A helical minibinder on the surface of FlgN

A lone phenylalanine stands out among the leucines and methionines of a largely helical site on FlgN, a flagellar protein from Bacillales. The target of this study is that protein, and the binder is an 85-residue miniprotein. Every structure and outcome here is a computational prediction, with no experiment behind it.

Target sequence: MSAQALIEVLKKQLKLHGSLLQLAQEKTGILKKGELDALNEAMKNEQKHIAAIQLLENKRGQIVAGMIPGKQNASLQDCMPHLSPEEREEAEHIQHQLAGLLFELKYLNELNQSLIDQSMQYVFMNLDLLMPSDRVNYQKDPDDEDSGPSISLFDSKA

Starting binder sequence: SSKLFNVRKFERRFSRILTPFISSSDDDDDNEEAIEILEKLIKLFIELQYGKLSDFQKQKIKVQMIKLTKKLIDIIKKDDKKKKN

Modelled complex:
Amino acid sequence: MSAQALIEVLKKQLKLHGSLLQLAQEKTGILKKGELDALNEAMKNEQKHIAAIQLLENKRGQIVAGMIPGKQNASLQDCMPHLSPEEREEAEHIQHQLAGLLFELKYLNELNQSLIDQSMQYVFMNLDLLMPSDRVNYQKDPDDEDSGPSISLFDSKA
Amino acid sequence: SSKLFNVRKFERRFSRILTPFISSSDDDDDNEEAIEILEKLIKLFIELQYGKLSDFQKQKIKVQMIKLTKKLIDIIKKDDKKKKN
């Protein structure tokens, strides 16, 4: 229930985020190749890592709460004065490494989101090209093209 | 831009896609599958627009929509080949 339990959880968080970074890198390659079955497998693994990280975050929260009883929503920073100098240095080192991984993950996640959006735009453009609007044959067309810019519905993220 | 406006444009796209399959009067397995895919795409789009989703959950929906759309494209191309003769 101690500072050592906190350090062990932080080490596990670092390891899982490193593995998640590797998965994000693999996902980029898969997306560029357009391999949807491989993408599904990578995303299953990604989901498992996200779930494991959430469990570790919950465990860290329980350890932190035990170290500072009575403080609502105690943070990791709140725990630092309760660590030995050696424990504080190790926790700060892990936090620094984790911040680096999170920064790289943010970049790769944004890139991978962009690649997915591009793939979505591509397949819907192909679908639109199969529609009879360019055949001169009449189709039932609502007269709503005048109301504003033609915005792809899939460019609009909720 | 309004979420309701985006839904109307999505519905118009689907209406255009659906017309060839509606004009086919028979219970062709390809027609039934195309209609099921379109219904699923509408549901996924609504969930994407109005759901309270994490970034990962949004990605899962988008990937599913890509897969379904590719399958729909294949069905449409198959149907066009049947009409060539």

That phenylalanine is the target's Phe124. The binder's third helix runs from the target's Met43 and Ile50, past Leu36 and Met120, to Phe124, Leu127 and Leu130, while its first helix lies beside the last of these. Each candidate is built on the working design, the best so far, and compared with it. Changes are always made in the binder.

The first candidate changes Leu48 to Phe, Gln59 to Glu and Ile73 to Gly. Leu48 has no steady target contact, Gln59 hydrogen-bonds to the target's Lys27 and rests on Ile116, and Ile73 lies against its Asn126, Leu127 and Leu130. This binder is predicted to stick far worse than the working design, and no reliable bound arrangement emerges. Glycine removes a hydrophobic side chain and favors helices poorly, a plausible cause, though the other changes may contribute.

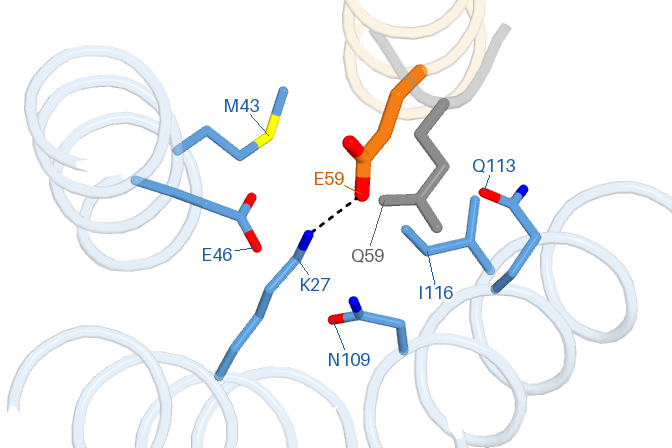
Gln59 to Glu near the target's Lys27 and Ile116, with the old side chain gray, the new one orange and target residues blue. Only one of the repeated predictions is pictured each time, with dashes for its possible hydrogen bonds; the text goes by what most predictions agree on, which may be fewer bonds.

The next changes Arg13 to Glu, Gln59 to Lys and Lys67 to Ala. Arg13 touches the target's Phe124 and forms a salt bridge with Asp128, Gln59 bonds to its Lys27, and Lys67 leans on its Leu36. The likely effect is much weaker binding, again without a trustworthy model of the complex. Like charges may be responsible, since Glu13 would face the target's Asp128 and Lys59 its Lys27.

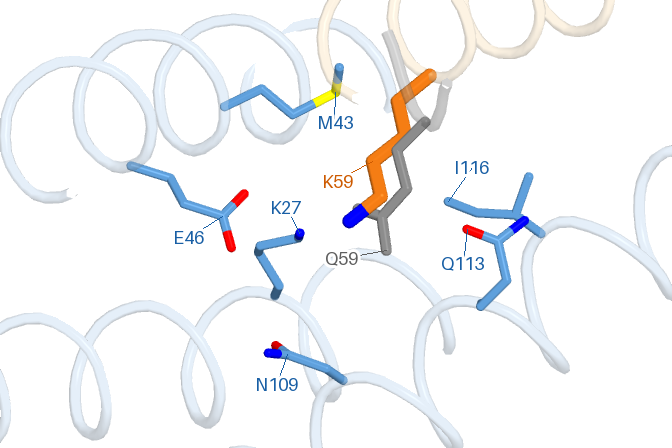
Gln59 to Lys, with the target's Lys27, Gln113 and Ile116.

Lys3 to Glu, Ile46 to Lys and Asp79 to Met alter a position in each helix, none in steady contact with the target. In the prediction they render the binder more potent, and this becomes the working design. The binder shifts on the target, but the new residues make no lasting contact either, so the contacts do not explain the gain.

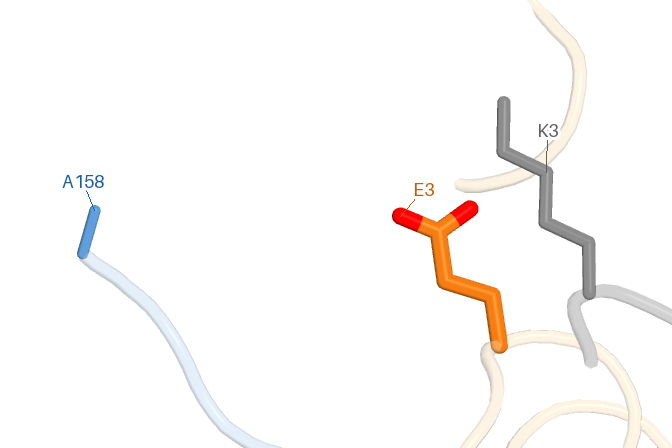
Lys3 to Glu, with the target's Ala158.

Next come Phe56 to Leu, Ile66 to Trp and Lys77 to Trp. Phe56 covers the target's Met43, Glu46, Gln47 and Ile50; Ile66 sits among its Leu36, Ser119, Met120 and Val123; Lys77 touches its Leu130. The set is a predicted loser for binding. Leu56 retains only the target's Gln47, Trp66 extends to its Leu31 and Gly34, and Trp77 stays on its Leu130. The binder moves, perhaps because tryptophan is too bulky for the space isoleucine filled.

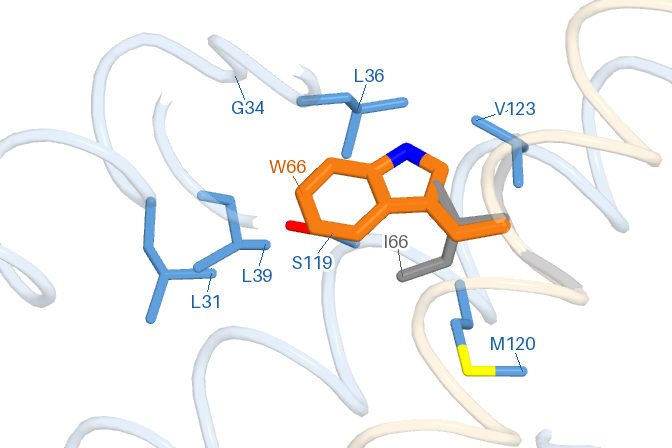
Ile66 to Trp among the target's Leu31, Gly34, Leu36, Met120 and Val123.

Arg13 to Lys is paired with Lys60 to Phe. Arg13 lies against the target's Asp128 in a salt bridge, and Lys60 grazes its Met43 and Gln47. The modelled sequence binds about as tightly as before and is set aside. Lys13 preserves the salt bridge despite a shift of the binder, suggesting that either positive side chain serves. Phe60 only brushes the target's Met43.

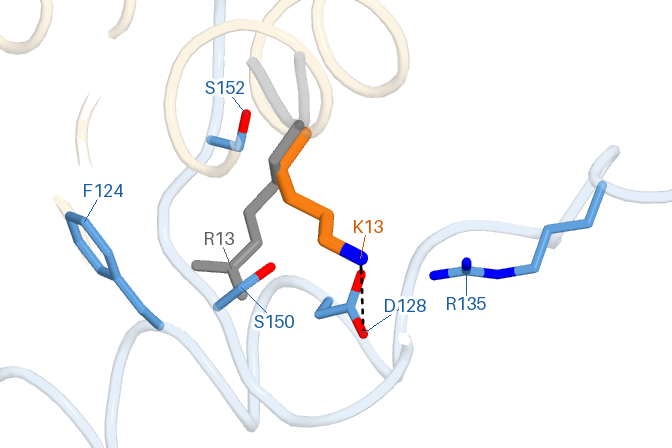
Arg13 to Lys, with the target's Phe124 and Asp128.

The following candidate carries Phe14 to Ser, Ile17 to Leu and Ile73 to Leu. All three original residues touch the target's Leu127, with Ile17 also on its Met131 and Ile73 on its Asn126 and Leu130. Predicted affinity weakens. Ser14 scarcely reaches the target's Met131, Leu17 moves onto its Leu130, Met131 and Pro132, and Leu73 loses its Leu130. Only Leu73 of the three still meets the target's Leu127, so a loosened hydrophobic cluster is a reasonable explanation.

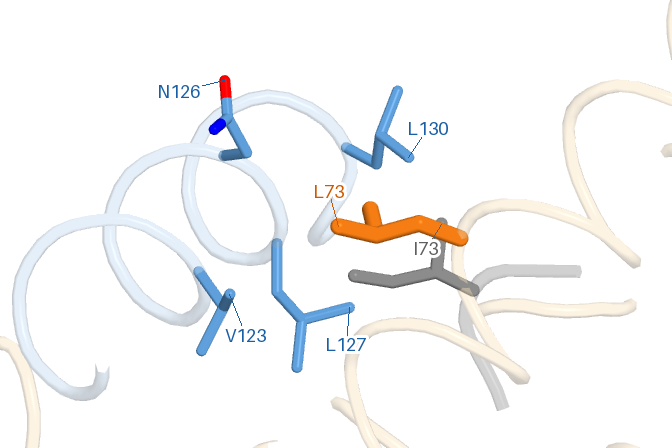
Ile73 to Leu, with the target's Val123, Asn126, Leu127 and Leu130.

Leu38 to Ala and Asp80 to Lys replace residues that have no steady hold on the target. The binder bearing them is expected to stick better, and it becomes the working design. Ala38 stays clear, but Lys80 lies along the target's Leu130 and hydrogen-bonds to its backbone. The binder resettles, bringing Arg16 onto the target's Met131 and Pro20 onto its Pro132, while Arg13 loses its packing against the target's Asp128. Lysine offers reach and a hydrogen-bond donor that aspartate lacks, which may explain the gain, although Ala38 could share the credit.

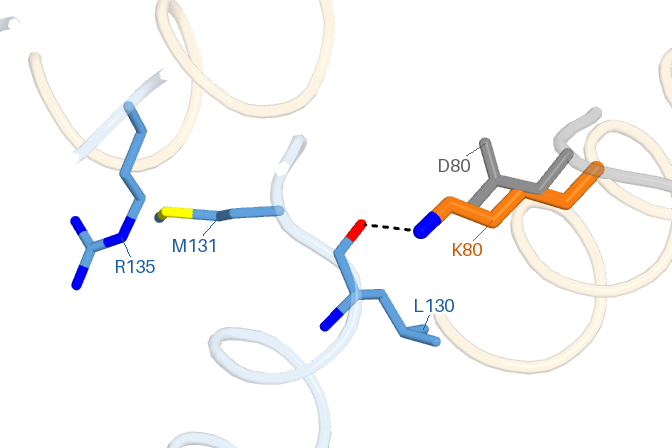
Asp80 to Lys, with the target's Leu130, Met131 and Arg135.

Arg8 to Ile and Ser15 to Leu fall at first-helix positions without steady target contacts. The likely effect is that binding gets neither stronger nor weaker, and the working design stands. Neither new side chain engages the target, so the added hydrophobic surface apparently has nothing to bury itself against.

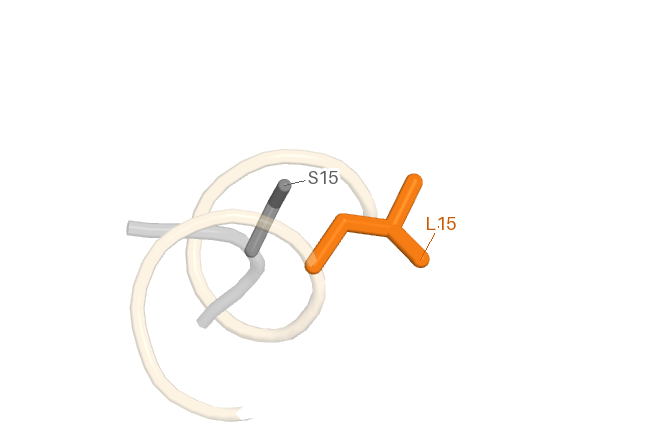
Ser15 to Leu, with no target residue close enough to draw.

Ser15 to Leu returns with Lys70 to Gln. Ser15 is away from the target, whereas Lys70 rests on its Leu36 and Val123. The pair leaves the binder about equally potent in the prediction. Leu15 remains uninvolved and Gln70 only skims the target's Val123, which suggests that the lysine's packing contributes little.

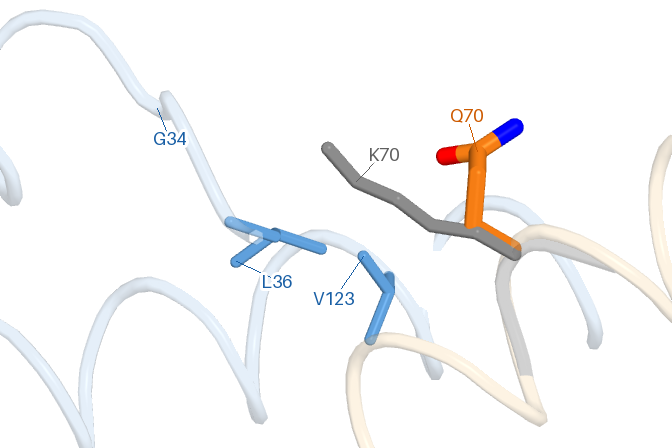
Lys70 to Gln, with the target's Gly34, Leu36 and Val123.

Another candidate combines Arg8 to Ile, Phe56 to Leu and Thr69 to Gly. Arg8 has no steady partner, Phe56 spans the target's Met43, Glu46, Gln47 and Ile50, and Thr69 meets its Val123, Phe124 and Leu127. The combination is roughly neutral for computed binding. Ile8 makes no contact, Leu56 gives up only the target's Ile50, and Gly69 hardly touches its Val123. Leucine seems an adequate substitute at 56, which points toward the tryptophans in the earlier loss. The contacts do not explain why glycine is tolerated.

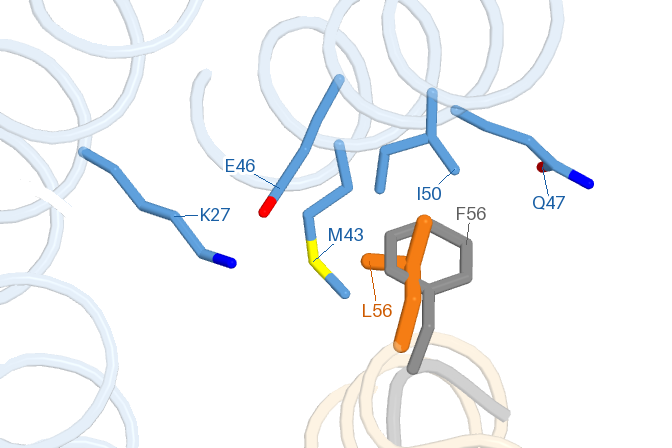
Phe56 to Leu, with the target's Met43, Glu46, Gln47 and Ile50.

Asn6 to Arg accompanies Lys60 to Phe. Asn6 has no lasting target contact, and Lys60 just reaches the target's Met43 and Gln47. The sequence is predicted to bind with much the same tightness. Arg6 finds no partner and Phe60 again grazes the target's Met43, probably too lightly for the ring to matter.

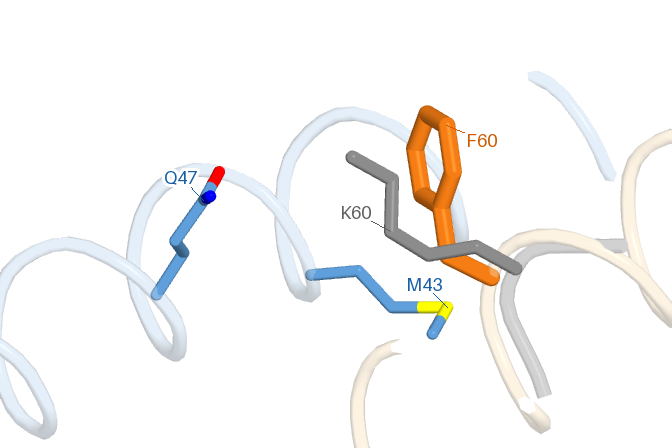
Lys60 to Phe, with the target's Met43 and Gln47.

Phe14 to Tyr and Arg16 to Ile alter residues resting on the target's Leu127 and Met131, respectively. Computed affinity falls. Both replacements keep those partners, but Arg13 leaves the target's Phe124, and the distant Phe56 loses its hold on the target's Glu46 and Ile50. A local change may be disturbing the fit along the interface, though neither change can be singled out.

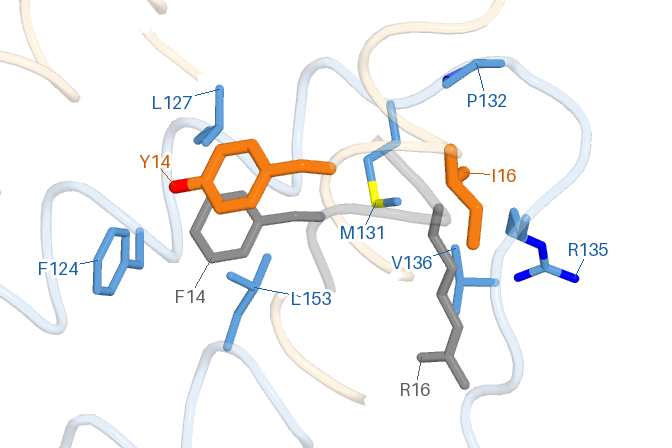
Arg16 to Ile and Phe14 to Tyr, with the target's Phe124, Leu127, Met131 and Pro132.

The next set is Lys9 to Gln, Phe56 to Ser and Ile73 to Leu. Lys9 makes no steady contact, Phe56 covers the target's patch from Met43 to Ile50, and Ile73 meets its Asn126, Leu127 and Leu130. This binder is predicted to stick worse than the working design. It shifts, with Gln9 still free, Leu73 keeping the isoleucine's partners, and Ser56 left with a hydrogen bond to the target's Gln47. That bond probably cannot repay the lost packing, although Leu73 also appeared in an earlier loss and remains suspect.

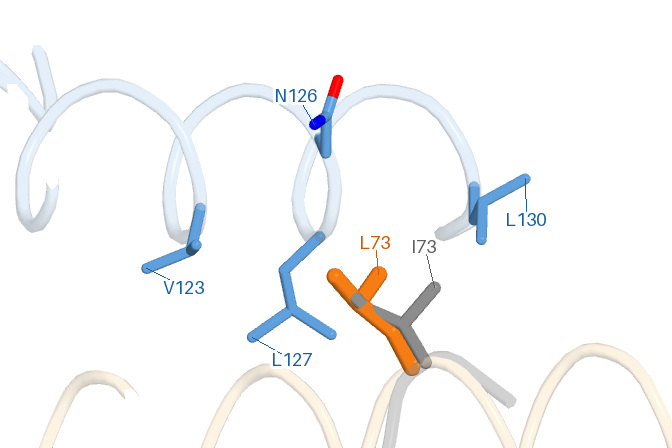
Ile73 to Leu beside the target's Asn126, Leu127 and Leu130.

Asn6 to Arg and Lys60 to Phe are now joined by Arg12 to Glu. Asn6 has no steady partner, Lys60 brushes the target's Met43 and Gln47, and Arg12 brushes its Asp144. Binding is likely to stay about the same. Arg6 and Glu12 make no lasting contact, and Phe60 stays at the fringe of the target's Met43. As the binder shifts, Gln59 trades a hydrogen bond to the target's Gln113 for packing against it, so that bond appears dispensable.

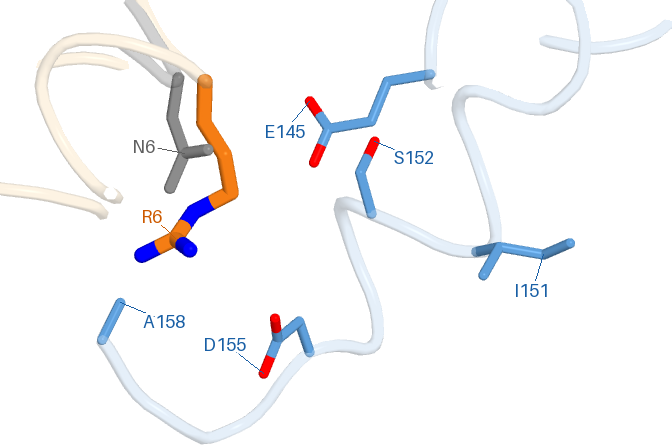
Asn6 to Arg, with the target's Glu145, Ile151, Ser152 and Asp155.

Arg16 to Val, Phe56 to Arg and Ile73 to Trp replace residues lying on the target's Met131, its Met43 to Ile50 patch, and its Asn126, Leu127 and Leu130, respectively. They render the binder far less potent in the prediction, and no convincing complex forms. A charge on the patch and a bulky ring among the leucines could each spoil the fit, but their effects cannot be separated from that of Val16.

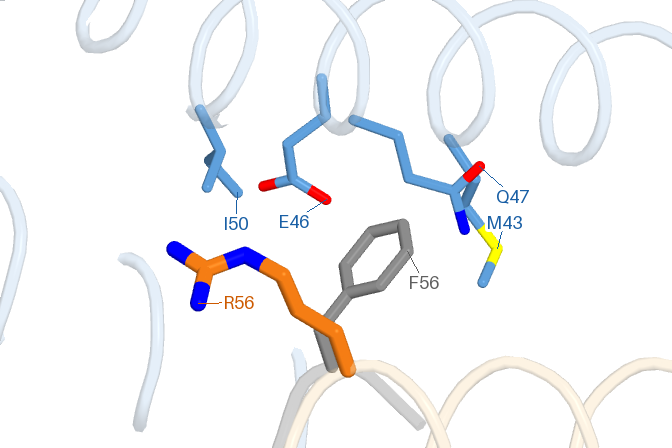
Phe56 to Arg, with the target's Met43, Glu46, Gln47 and Ile50.

Phe14 to Gln, Leu41 to Asn and Phe56 to Leu are tried together. Phe14 touches the target's Leu127, Leu41 has no steady contact, and Phe56 covers its usual patch. The set is about neutral for predicted binding. The binder shifts, Gln14 and Asn41 graze the target's Phe124, and Leu56 holds its Met43, Glu46 and Gln47. An aromatic ring thus seems unnecessary at 14, so its removal alone is unlikely to explain the earlier loss with serine.

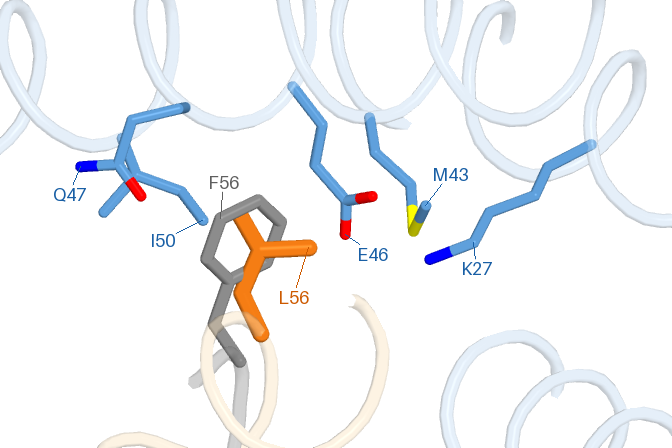
Phe56 to Leu beside the target's Met43, Glu46, Gln47 and Ile50.

The best design overall carries Lys3 to Glu, Leu38 to Ala, Ile46 to Lys, Asp79 to Met and Asp80 to Lys. It is predicted to bind better than the start, with a confidently modelled interface.

Final binder sequence: SSELFNVRKFERRFSRILTPFISSSDDDDDNEEAIEIAEKLIKLFKELQYGKLSDFQKQKIKVQMIKLTKKLIDIIKKMKKKKKN

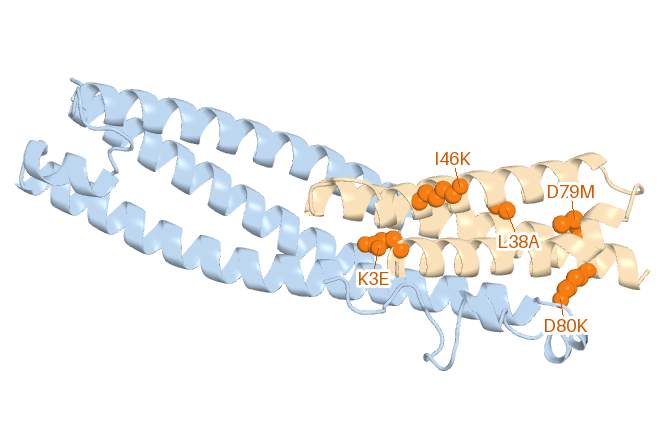
The final complex, with the target pale blue, the binder pale orange and the changed side chains as orange spheres.

The predictions favor a binder whose third helix lays well-fitted hydrophobic side chains along FlgN: Phe or Leu at 56 on the target's Met43 patch, Ile66 between its Leu36 and Met120, and Ile73 against its Leu127 and Leu130. From the first helix, Ile17 adds cover on the target's Leu127 and Met131. Around this core they favor a positive residue at 13 for the target's Asp128, neutral Gln59 for its Lys27, and Lys80 for the backbone of its Leu130. The binder's Lys62 and Lys67 also pair with the target's Asp117 and Asp37, though their worth is not tested in isolation.

Because changes come in groups, the cautions are inferences. The predictions disfavor serine or arginine at binder position 56, tryptophan at 66, any tested replacement of Ile73, a negative charge at 13 and either charge at 59. Hydrophobic additions at 8, 15 and 60, which reach the target faintly or not at all, bring no predicted benefit.